Mutating a nanobody against FlgJ

The target is the flagellum-specific peptidoglycan hydrolase FlgJ from Sphingobacterium, possibly a single domain of it: MNFKTLKNYVAVLILIVSSYATASAQSNQFYIDKYSPVAQEMMQEHGVPASVILAIAMHESAHGNSKIAKNLNNHFGIKGKNNSKVINSAYKGYKSVLDSYNDFISLVKRKKTTTPLFEENRGQNYKAWVGALAKAGYSRTKDWSAKVIKTIEMYDLDSFDKNPTTISRKLTASK

The starting nanobody, numbered sequentially along its chain, is: QVQLQESGGGLVQPGGSLRLSCAASGTFASLDAAGWYRQAPGKERELVASILENDYTLYAESVEGRFTISRDNVKNTLYLQMNSLKPEDTAMYYCRDYDTASWGQGTQVTVSS

Here is the predicted structure of the unmutated complex.
């Protein structure tokens, strides 16, 4: 490796590290701004708190920056079939990120531990919802629920549950 | 950095129409995911409409059926077609690019008889 090639490699590494740190901080707030209206619409339609939807998506997708998020449109870490030529993954592939949001809602509806929450805790009590998903085995990581709750608290995501904007969807992604 | 410039506001009678534009320029300028917001005097800024990837659109219920969000990816311009305007639509209207968290300076819409 000659000096010019090593110099270029070091310069690229420094730029990547600096850009990653800056992009990570901005990416968290960008993700919230972009997807909080979607999460609120889904809360109003289906009952899952917007805070829970956002925090799990942020955690499972590294704020939209993970390889499964970028290559599979998978923001929730749901396992399943994909046709990717880019990555070798057990994670489900989607035509759009919003399809992964809809699939997450369907997954939550299938869990026995969440059934009472859909009737009695629509759009509220995010700790109960996260706890119910943890009991259903959403993640094998032992501190998953604590990390998701910390994300809700760090970004004040429960504010989207308490003062929901009434929102309607006009168009859907094509099939 | 992305710079956003709104235009197309003005004074209009109830029942009238306006078309707002938001031109994006600068490094990484795109409006792949963007929205319109408004703020009336003494009120908090509220979402009016969003457009995301795959043309997924969301509207505040108060404007549904009257307003249409769209974009032109060639011109990097976001639009808000506002029909059947009401006095309650009077506000400063802001464009936001979600990928850069940028805001425009706003364009005033006044609906008055």

Every structure here is predicted, and every verdict on binding is computed from those structures, not measured.

1. Problem: Judge the variant with leucine in place of the binder's Tyr56 (CDR2) and isoleucine in place of its Tyr98 (CDR3): does predicted binding drop? Solution: Yes, steeply. In the starting design, our incumbent, Tyr56 lies against target Leu98 and Arg169 and hydrogen-bonds to that arginine, while Tyr98 rests on target Asp33 and Lys34. Neither replacement offers a ring or a hydroxyl, but the variant cannot be placed reliably, so we cannot tell which loss matters.

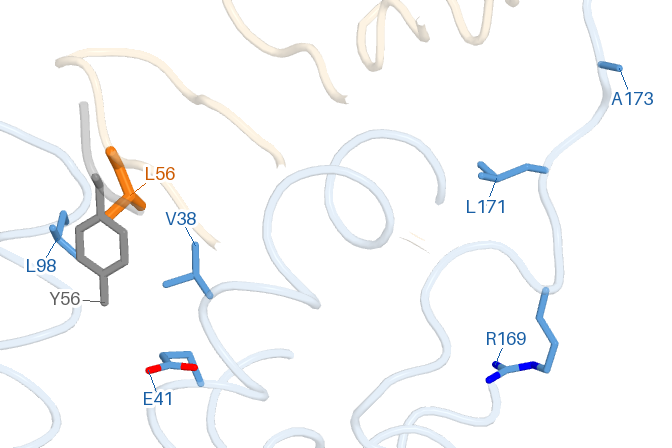
Leucine in place of Tyr56 near target Leu98 and Arg169, with the old side chain gray, the new one orange and target residues blue. These views use one predicted model apiece and draw its polar contacts as dashes; some don't hold up in repeat predictions, and the text doesn't count them.

2. Problem: Does tyrosine in place of the binder's Thr57 (CDR2), with glutamate in place of Arg96 (CDR3), improve modelled complementarity? Solution: No, predicted binding worsens. Thr57 pairs backbone to backbone with target Lys170, and Arg96 forms a salt bridge with target Asp33. Glutamate would set one negative charge against another, a plausible cause, though the variant's pose is too uncertain to confirm it.

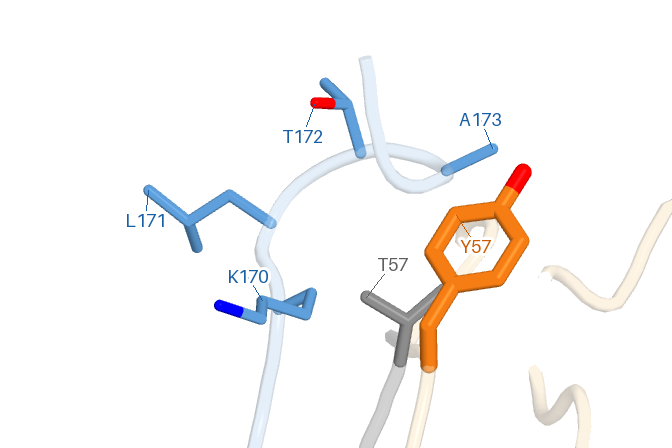
Tyrosine in place of Thr57, near target Lys170, Leu171 and Thr172.

3. Problem: Rate asparagine in place of the binder's Asp55 (CDR2), with serine in place of Thr100 (CDR3): helps, hurts, or neutral? Solution: Neutral, by prediction. Asn55 settles against target Thr172, where the aspartate has no lasting contact, while Ser100 loses the threonine's faint touch on target Phe30. Both positions seem peripheral, and the incumbent stays.

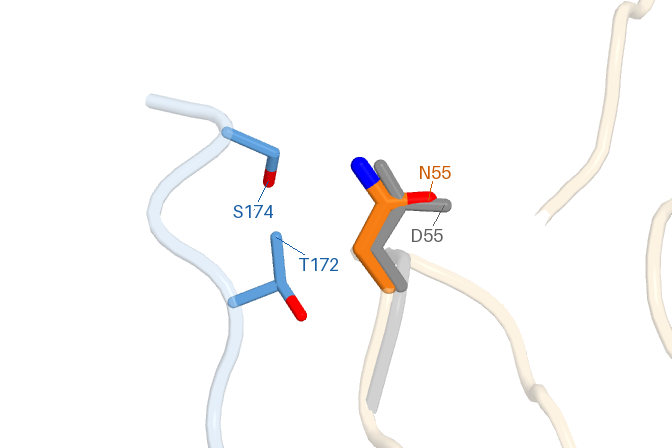
Asparagine in place of Asp55, near target Thr172 and Ser174.

4. Problem: Could you tell me whether phenylalanine in place of the binder's Tyr56, with threonine in place of Ala101 (CDR3), loses or gains affinity? Solution: It loses a great deal of predicted affinity. Phenylalanine keeps the ring but lacks the hydroxyl that can bond to target Arg169, and threonine adds bulk where Ala101 meets target Phe30. No dependable pose emerges, and either mutation could be responsible.

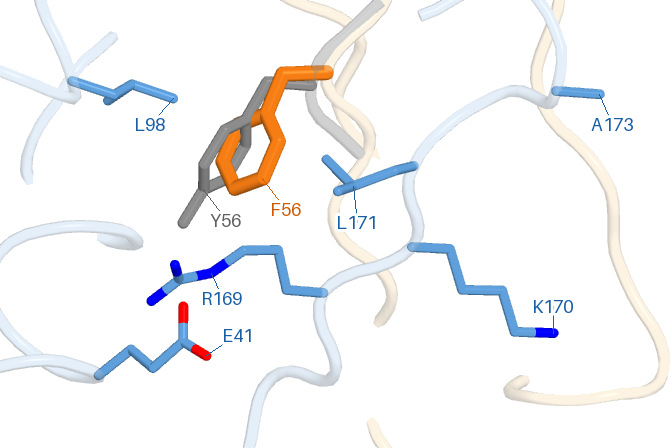
Phenylalanine in place of Tyr56, near target Glu41, Leu98 and Arg169.

5. Problem: Is the variant with phenylalanine in place of the binder's Leu58 (CDR2) and glutamate in place of Tyr98 worse at binding than the incumbent? Solution: Yes, far worse in the prediction. Leu58 nestles between the target's helix (Pro37, Val38, Glu41) and strand (Ile167, Arg169). A ring may overfill that space, and glutamate may be repelled by target Asp33, but the model leaves the pose unresolved.

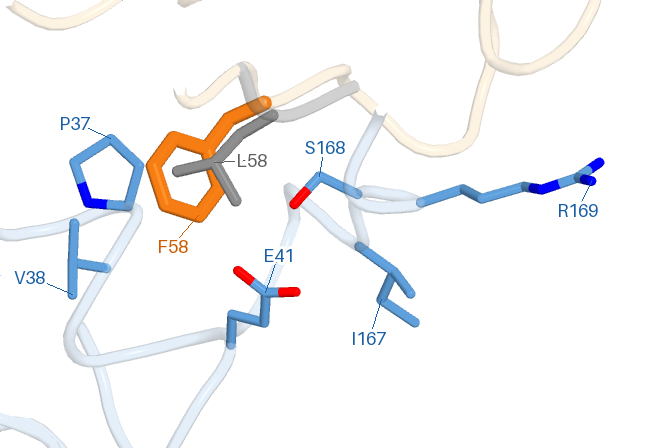
Phenylalanine in place of Leu58, among target Pro37, Val38, Glu41, Ile167 and Arg169.

6. Problem: Rate asparagine in place of the binder's Tyr56, with tyrosine in place of Asp99 (CDR3), as a modification to binding. Solution: Most likely very harmful, by prediction. Asparagine is polar but probably too short to span target Leu98 and Arg169 as tyrosine does. Replacing Asp99 also removes the charge behind its salt bridge with target Lys34. The new contacts cannot be read with confidence.

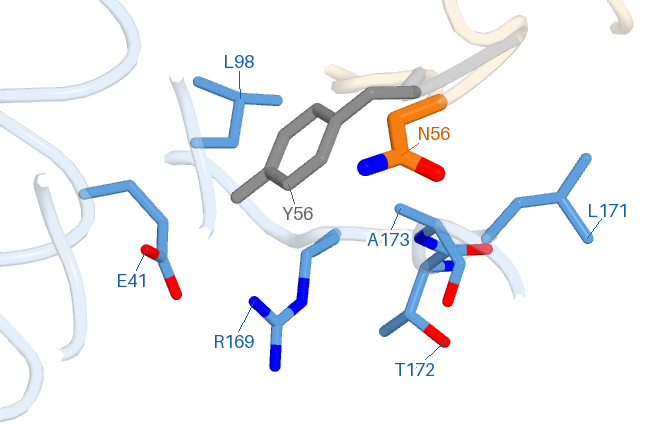
Asparagine in place of Tyr56, overlaid on the incumbent's pose near target Leu98 and Arg169.

7. Problem: Judge the variant with tryptophan in place of the binder's Tyr59 (CDR2) and leucine in place of Tyr98: does predicted binding drop? Solution: No, it climbs sharply. Trp59 keeps the backbone hydrogen bond to target Ser168 and extends the packing from Lys170 alone to Ser168 and Arg169 as well. Binder Leu98 stays on target Lys34 but leaves Asp33. The broader ring covering the strand is an appealing explanation, though neither mutation is tested alone. This variant becomes the incumbent.

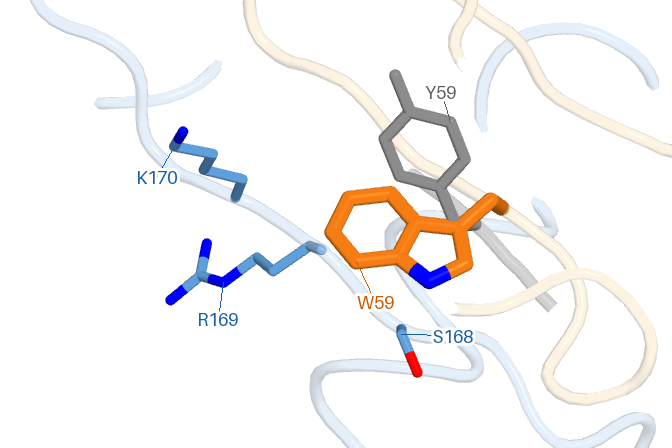
Tryptophan in place of Tyr59, beside target Ser168, Arg169 and Lys170.

8. Problem: Does phenylalanine in place of the binder's Tyr56, with serine in place of Trp59, improve modelled complementarity? Solution: No, predicted binding worsens greatly. Phe56 keeps target Leu98 but loses Leu171 and Arg169, hydrogen bond included. Ser59 retains the backbone bond to target Ser168 and none of the tryptophan's packing. Backbone pairing apparently needs support from side chains lying over the strand.

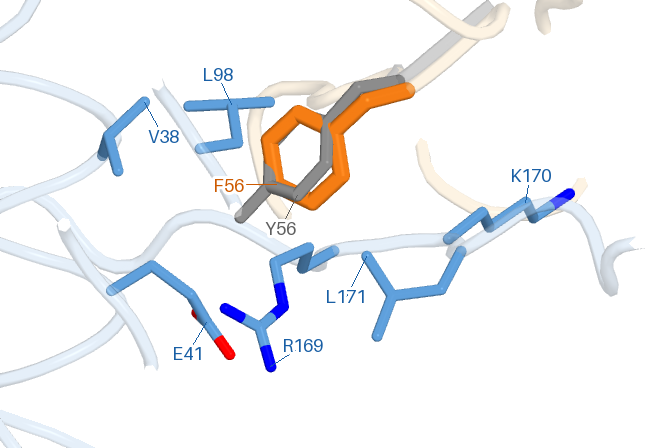
Phenylalanine in place of Tyr56, near target Leu98, Arg169 and Leu171.

9. Problem: Rate proline in place of the binder's Tyr56, with serine in place of Arg96: helps, hurts, or neutral? Solution: It hurts predicted binding badly. Proline cannot reproduce the tyrosine's bond to target Arg169 and may distort the neighbouring backbone, while serine has no charge to pair with target Asp33. Both are inferences, since the variant finds no trustworthy placement.

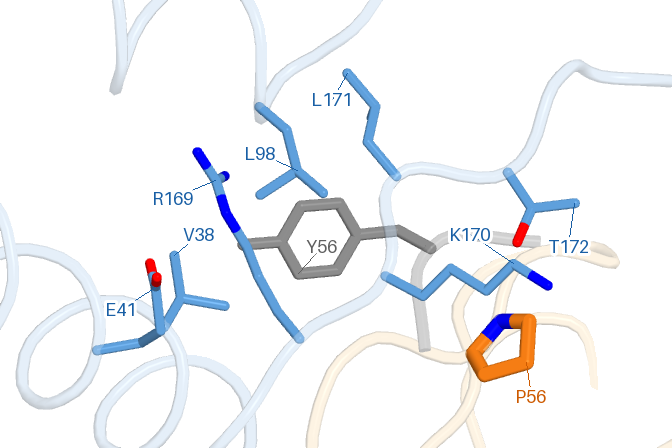
Proline in place of Tyr56, overlaid on the incumbent's pose near target Leu98, Arg169 and Leu171.

10. Problem: Could you tell me whether leucine in place of the binder's Tyr56, with isoleucine in place of its Leu98, loses or gains affinity? Solution: Predicted affinity falls a long way. These are the residues of the first variant, and even with Trp59 present the pose is uncertain. Leucine cannot hydrogen-bond to target Arg169 through its side chain, and isoleucine, branched nearer the backbone, may sit less easily on target Lys34.

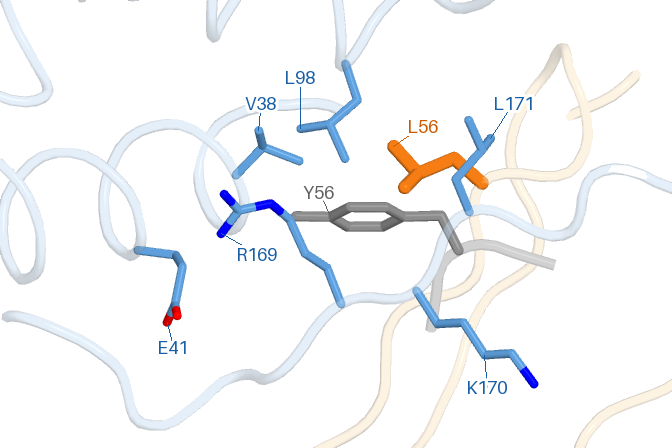
Leucine in place of Tyr56, near target Val38, Leu98 and Arg169.

11. Problem: Is the variant with threonine in place of the binder's Leu58 and aspartate in place of its Leu98 worse than the incumbent? Solution: Yes, its computed binding is much worse. The smaller, more polar threonine may underfill the space by target Pro37, Val38 and Ile167. Aspartate trades a nonpolar contact on target Lys34 for a negative charge near Asp33. Without a firm pose, we cannot divide the blame.

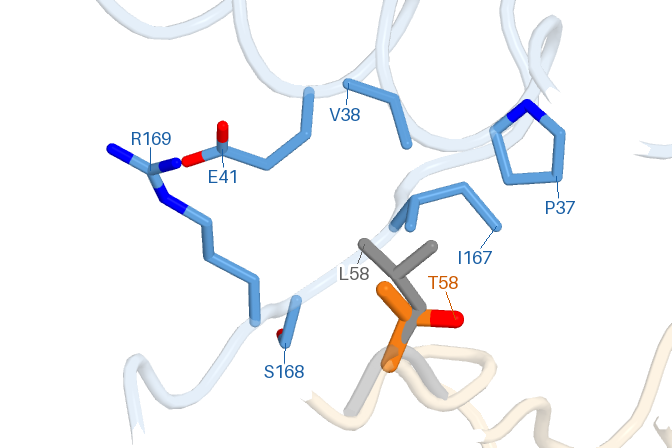
Threonine in place of Leu58, overlaid on the incumbent's pose among target Pro37, Val38, Ile167 and Arg169.

12. Problem: Rate tyrosine in place of the binder's Leu52 (CDR2), with asparagine in place of Asp55, as a modification to binding. Solution: Most likely beneficial, by prediction. Tyr52 keeps the leucine's contacts with target Lys34 and Leu98, adds Val38, and hydrogen-bonds to the backbone of Lys34. Asn55 only grazes target Thr172, against which Asp55 rests in the incumbent. The added contacts point to tyrosine, without isolating it. Both mutations are carried forward.

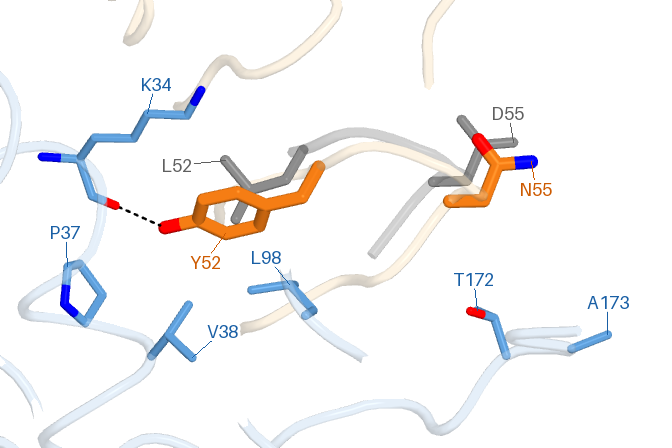
Tyrosine in place of Leu52 and asparagine in place of Asp55, with target Lys34, Val38, Leu98 and Thr172.

13. Problem: Judge the variant with asparagine in place of the binder's Glu53 (CDR2) and aspartate in place of its Leu98: does predicted binding drop? Solution: Yes, heavily. In the incumbent, Glu53 lies against target Ser96 and hydrogen-bonds to the backbone of Val97, which the shorter asparagine may not reach. Aspartate again removes the nonpolar contact with target Lys34, so Glu53 is not proven essential. The pose remains in doubt.

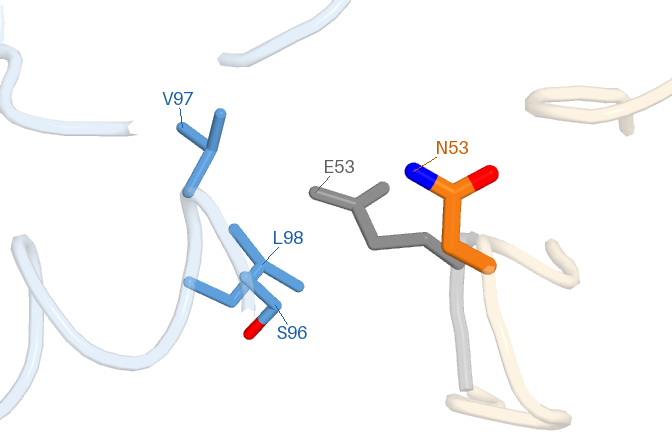
Asparagine in place of Glu53, overlaid on the incumbent's pose near target Ser96, Val97 and Leu98.

14. Problem: Does asparagine in place of the binder's Tyr56, with arginine in place of its Leu98, improve modelled complementarity? Solution: No, predicted binding is far weaker. The ring that covers target Leu98 and Arg169 is gone, and the new arginine would bring positive charge up to target Lys34. Either could be costly, but no reliable pose shows us which.

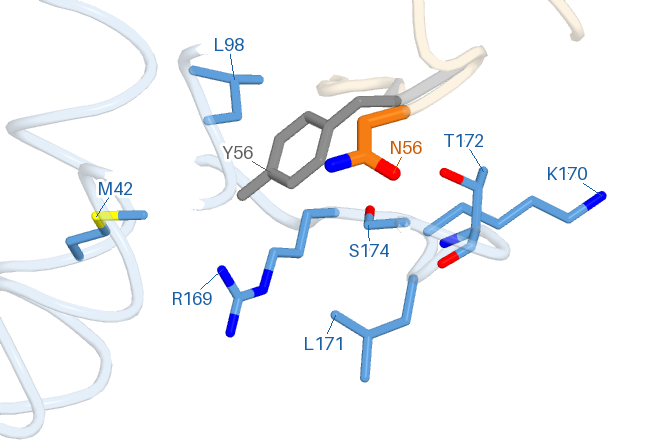
Asparagine in place of Tyr56, overlaid on the incumbent's pose near target Met42, Leu98 and Arg169.

15. Problem: Rate tryptophan in place of the binder's Leu58, with histidine in place of its Leu98: helps, hurts, or neutral? Solution: It hurts severely in the prediction, and the placement is unsure. Tryptophan is probably too bulky for the leucine's niche between target Pro37 and Ile167. Histidine offers the carbon chain of target Lys34 a more polar partner than leucine does, which may also count against it.

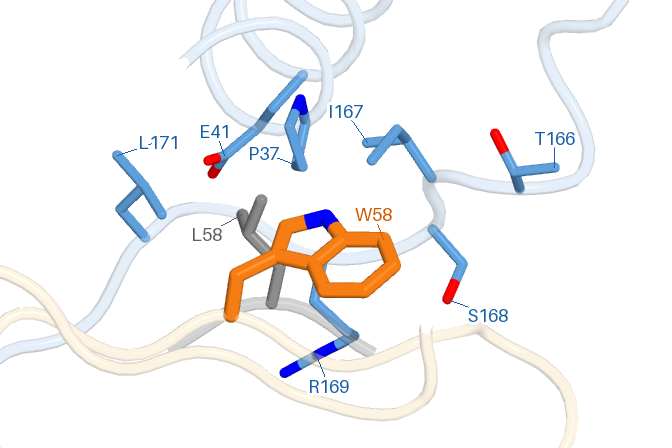
Tryptophan in place of Leu58, among target Pro37, Glu41, Ile167 and Arg169.

16. Problem: Could you tell me whether arginine in place of the binder's Asn54 (CDR2), with serine in place of Thr100, loses or gains affinity? Solution: It gains predicted affinity. Arg54 brushes target Lys95, Ser96 and Thr172 much as the asparagine does, losing a light touch on Ala173, and Ser100 skims target Phe30 like the threonine. These contacts do not explain the gain. The variant becomes the incumbent.

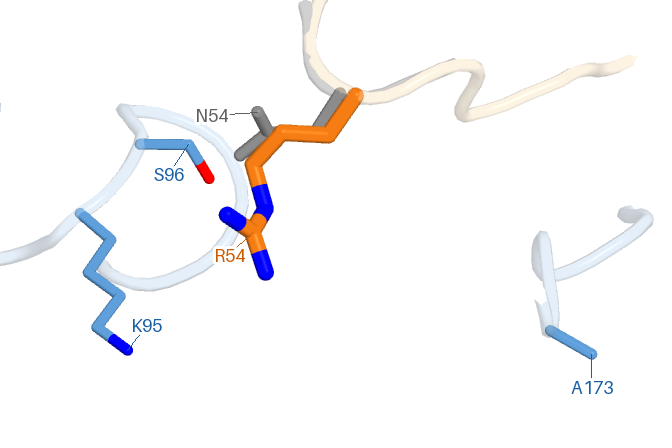
Arginine in place of Asn54, near target Lys95, Ser96 and Ala173.

17. Problem: Is the variant with tyrosine in place of the binder's Arg96 and methionine in place of Ala101 worse than the incumbent? Solution: Yes, predicted binding is far worse. Tyr96 loses the salt bridge and hardly reaches target Asp33, while Met101 still meets target Phe30. The whole pose moves: binder Tyr56 leaves target Arg169, Thr57 pairs with target Ser174 instead of Lys170, Leu58 meets target Ala173, and Trp59 pairs with target Thr172. Mutations in CDR3 thus seem able to shift how CDR2 lines up with the strand.

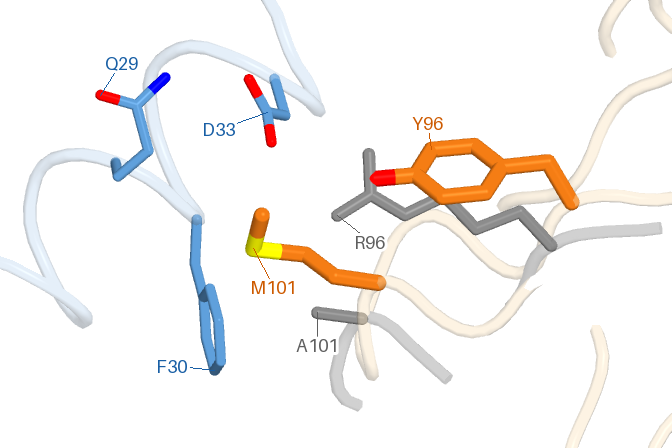
Methionine in place of Ala101 and tyrosine in place of Arg96, near target Gln29, Phe30 and Asp33.

The best design is variant 16, which carries Tyr52, Arg54, Asn55, Trp59, Leu98 and Ser100. It has a confidently modelled interface and is predicted to bind far better than the start.

Its sequence is: QVQLQESGGGLVQPGGSLRLSCAASGTFASLDAAGWYRQAPGKERELVASIYERNYTLWAESVEGRFTISRDNVKNTLYLQMNSLKPEDTAMYYCRDLDSASWGQGTQVTVSS

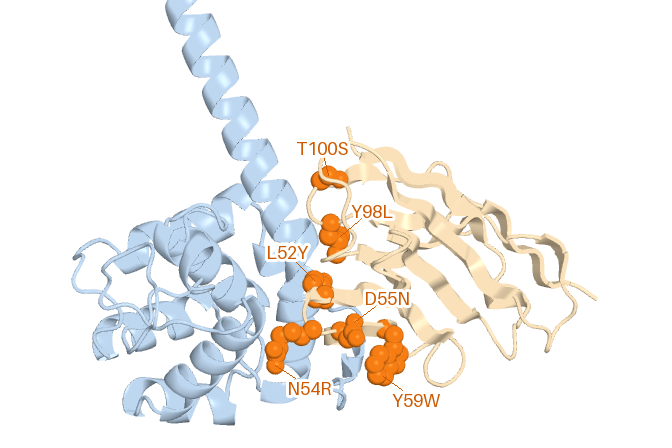
The final complex, with the target pale blue, the binder pale orange and the side chains that differ from the start as orange spheres.

What does this target want from a binder? Along its strand, the predictions favor backbone pairing, with binder Thr57, Trp59 and Glu61 bonded to target Lys170, Ser168 and, in the adjoining loop, Thr166. They favor a broad aromatic side chain at binder position 59, leucine at 58 to fit between helix and strand, and tyrosine at 56 to both cover and hydrogen-bond to target Arg169.

Along the helix, they favor tyrosine at binder position 52 and leucine at 98 against target Lys34, a small residue at 101 by target Phe30, and opposite charges: binder Arg96 for target Asp33 and binder Asp99 for target Lys34. Binder positions 54, 55 and 100 lie at the rim and appear more tolerant.

The predictions disfavor replacing binder Tyr56 or Arg96, enlarging or shrinking Leu58, and putting a charge at binder position 98. Because every variant carries a pair of mutations, these preferences are inferred from patterns, and none is established by a single change.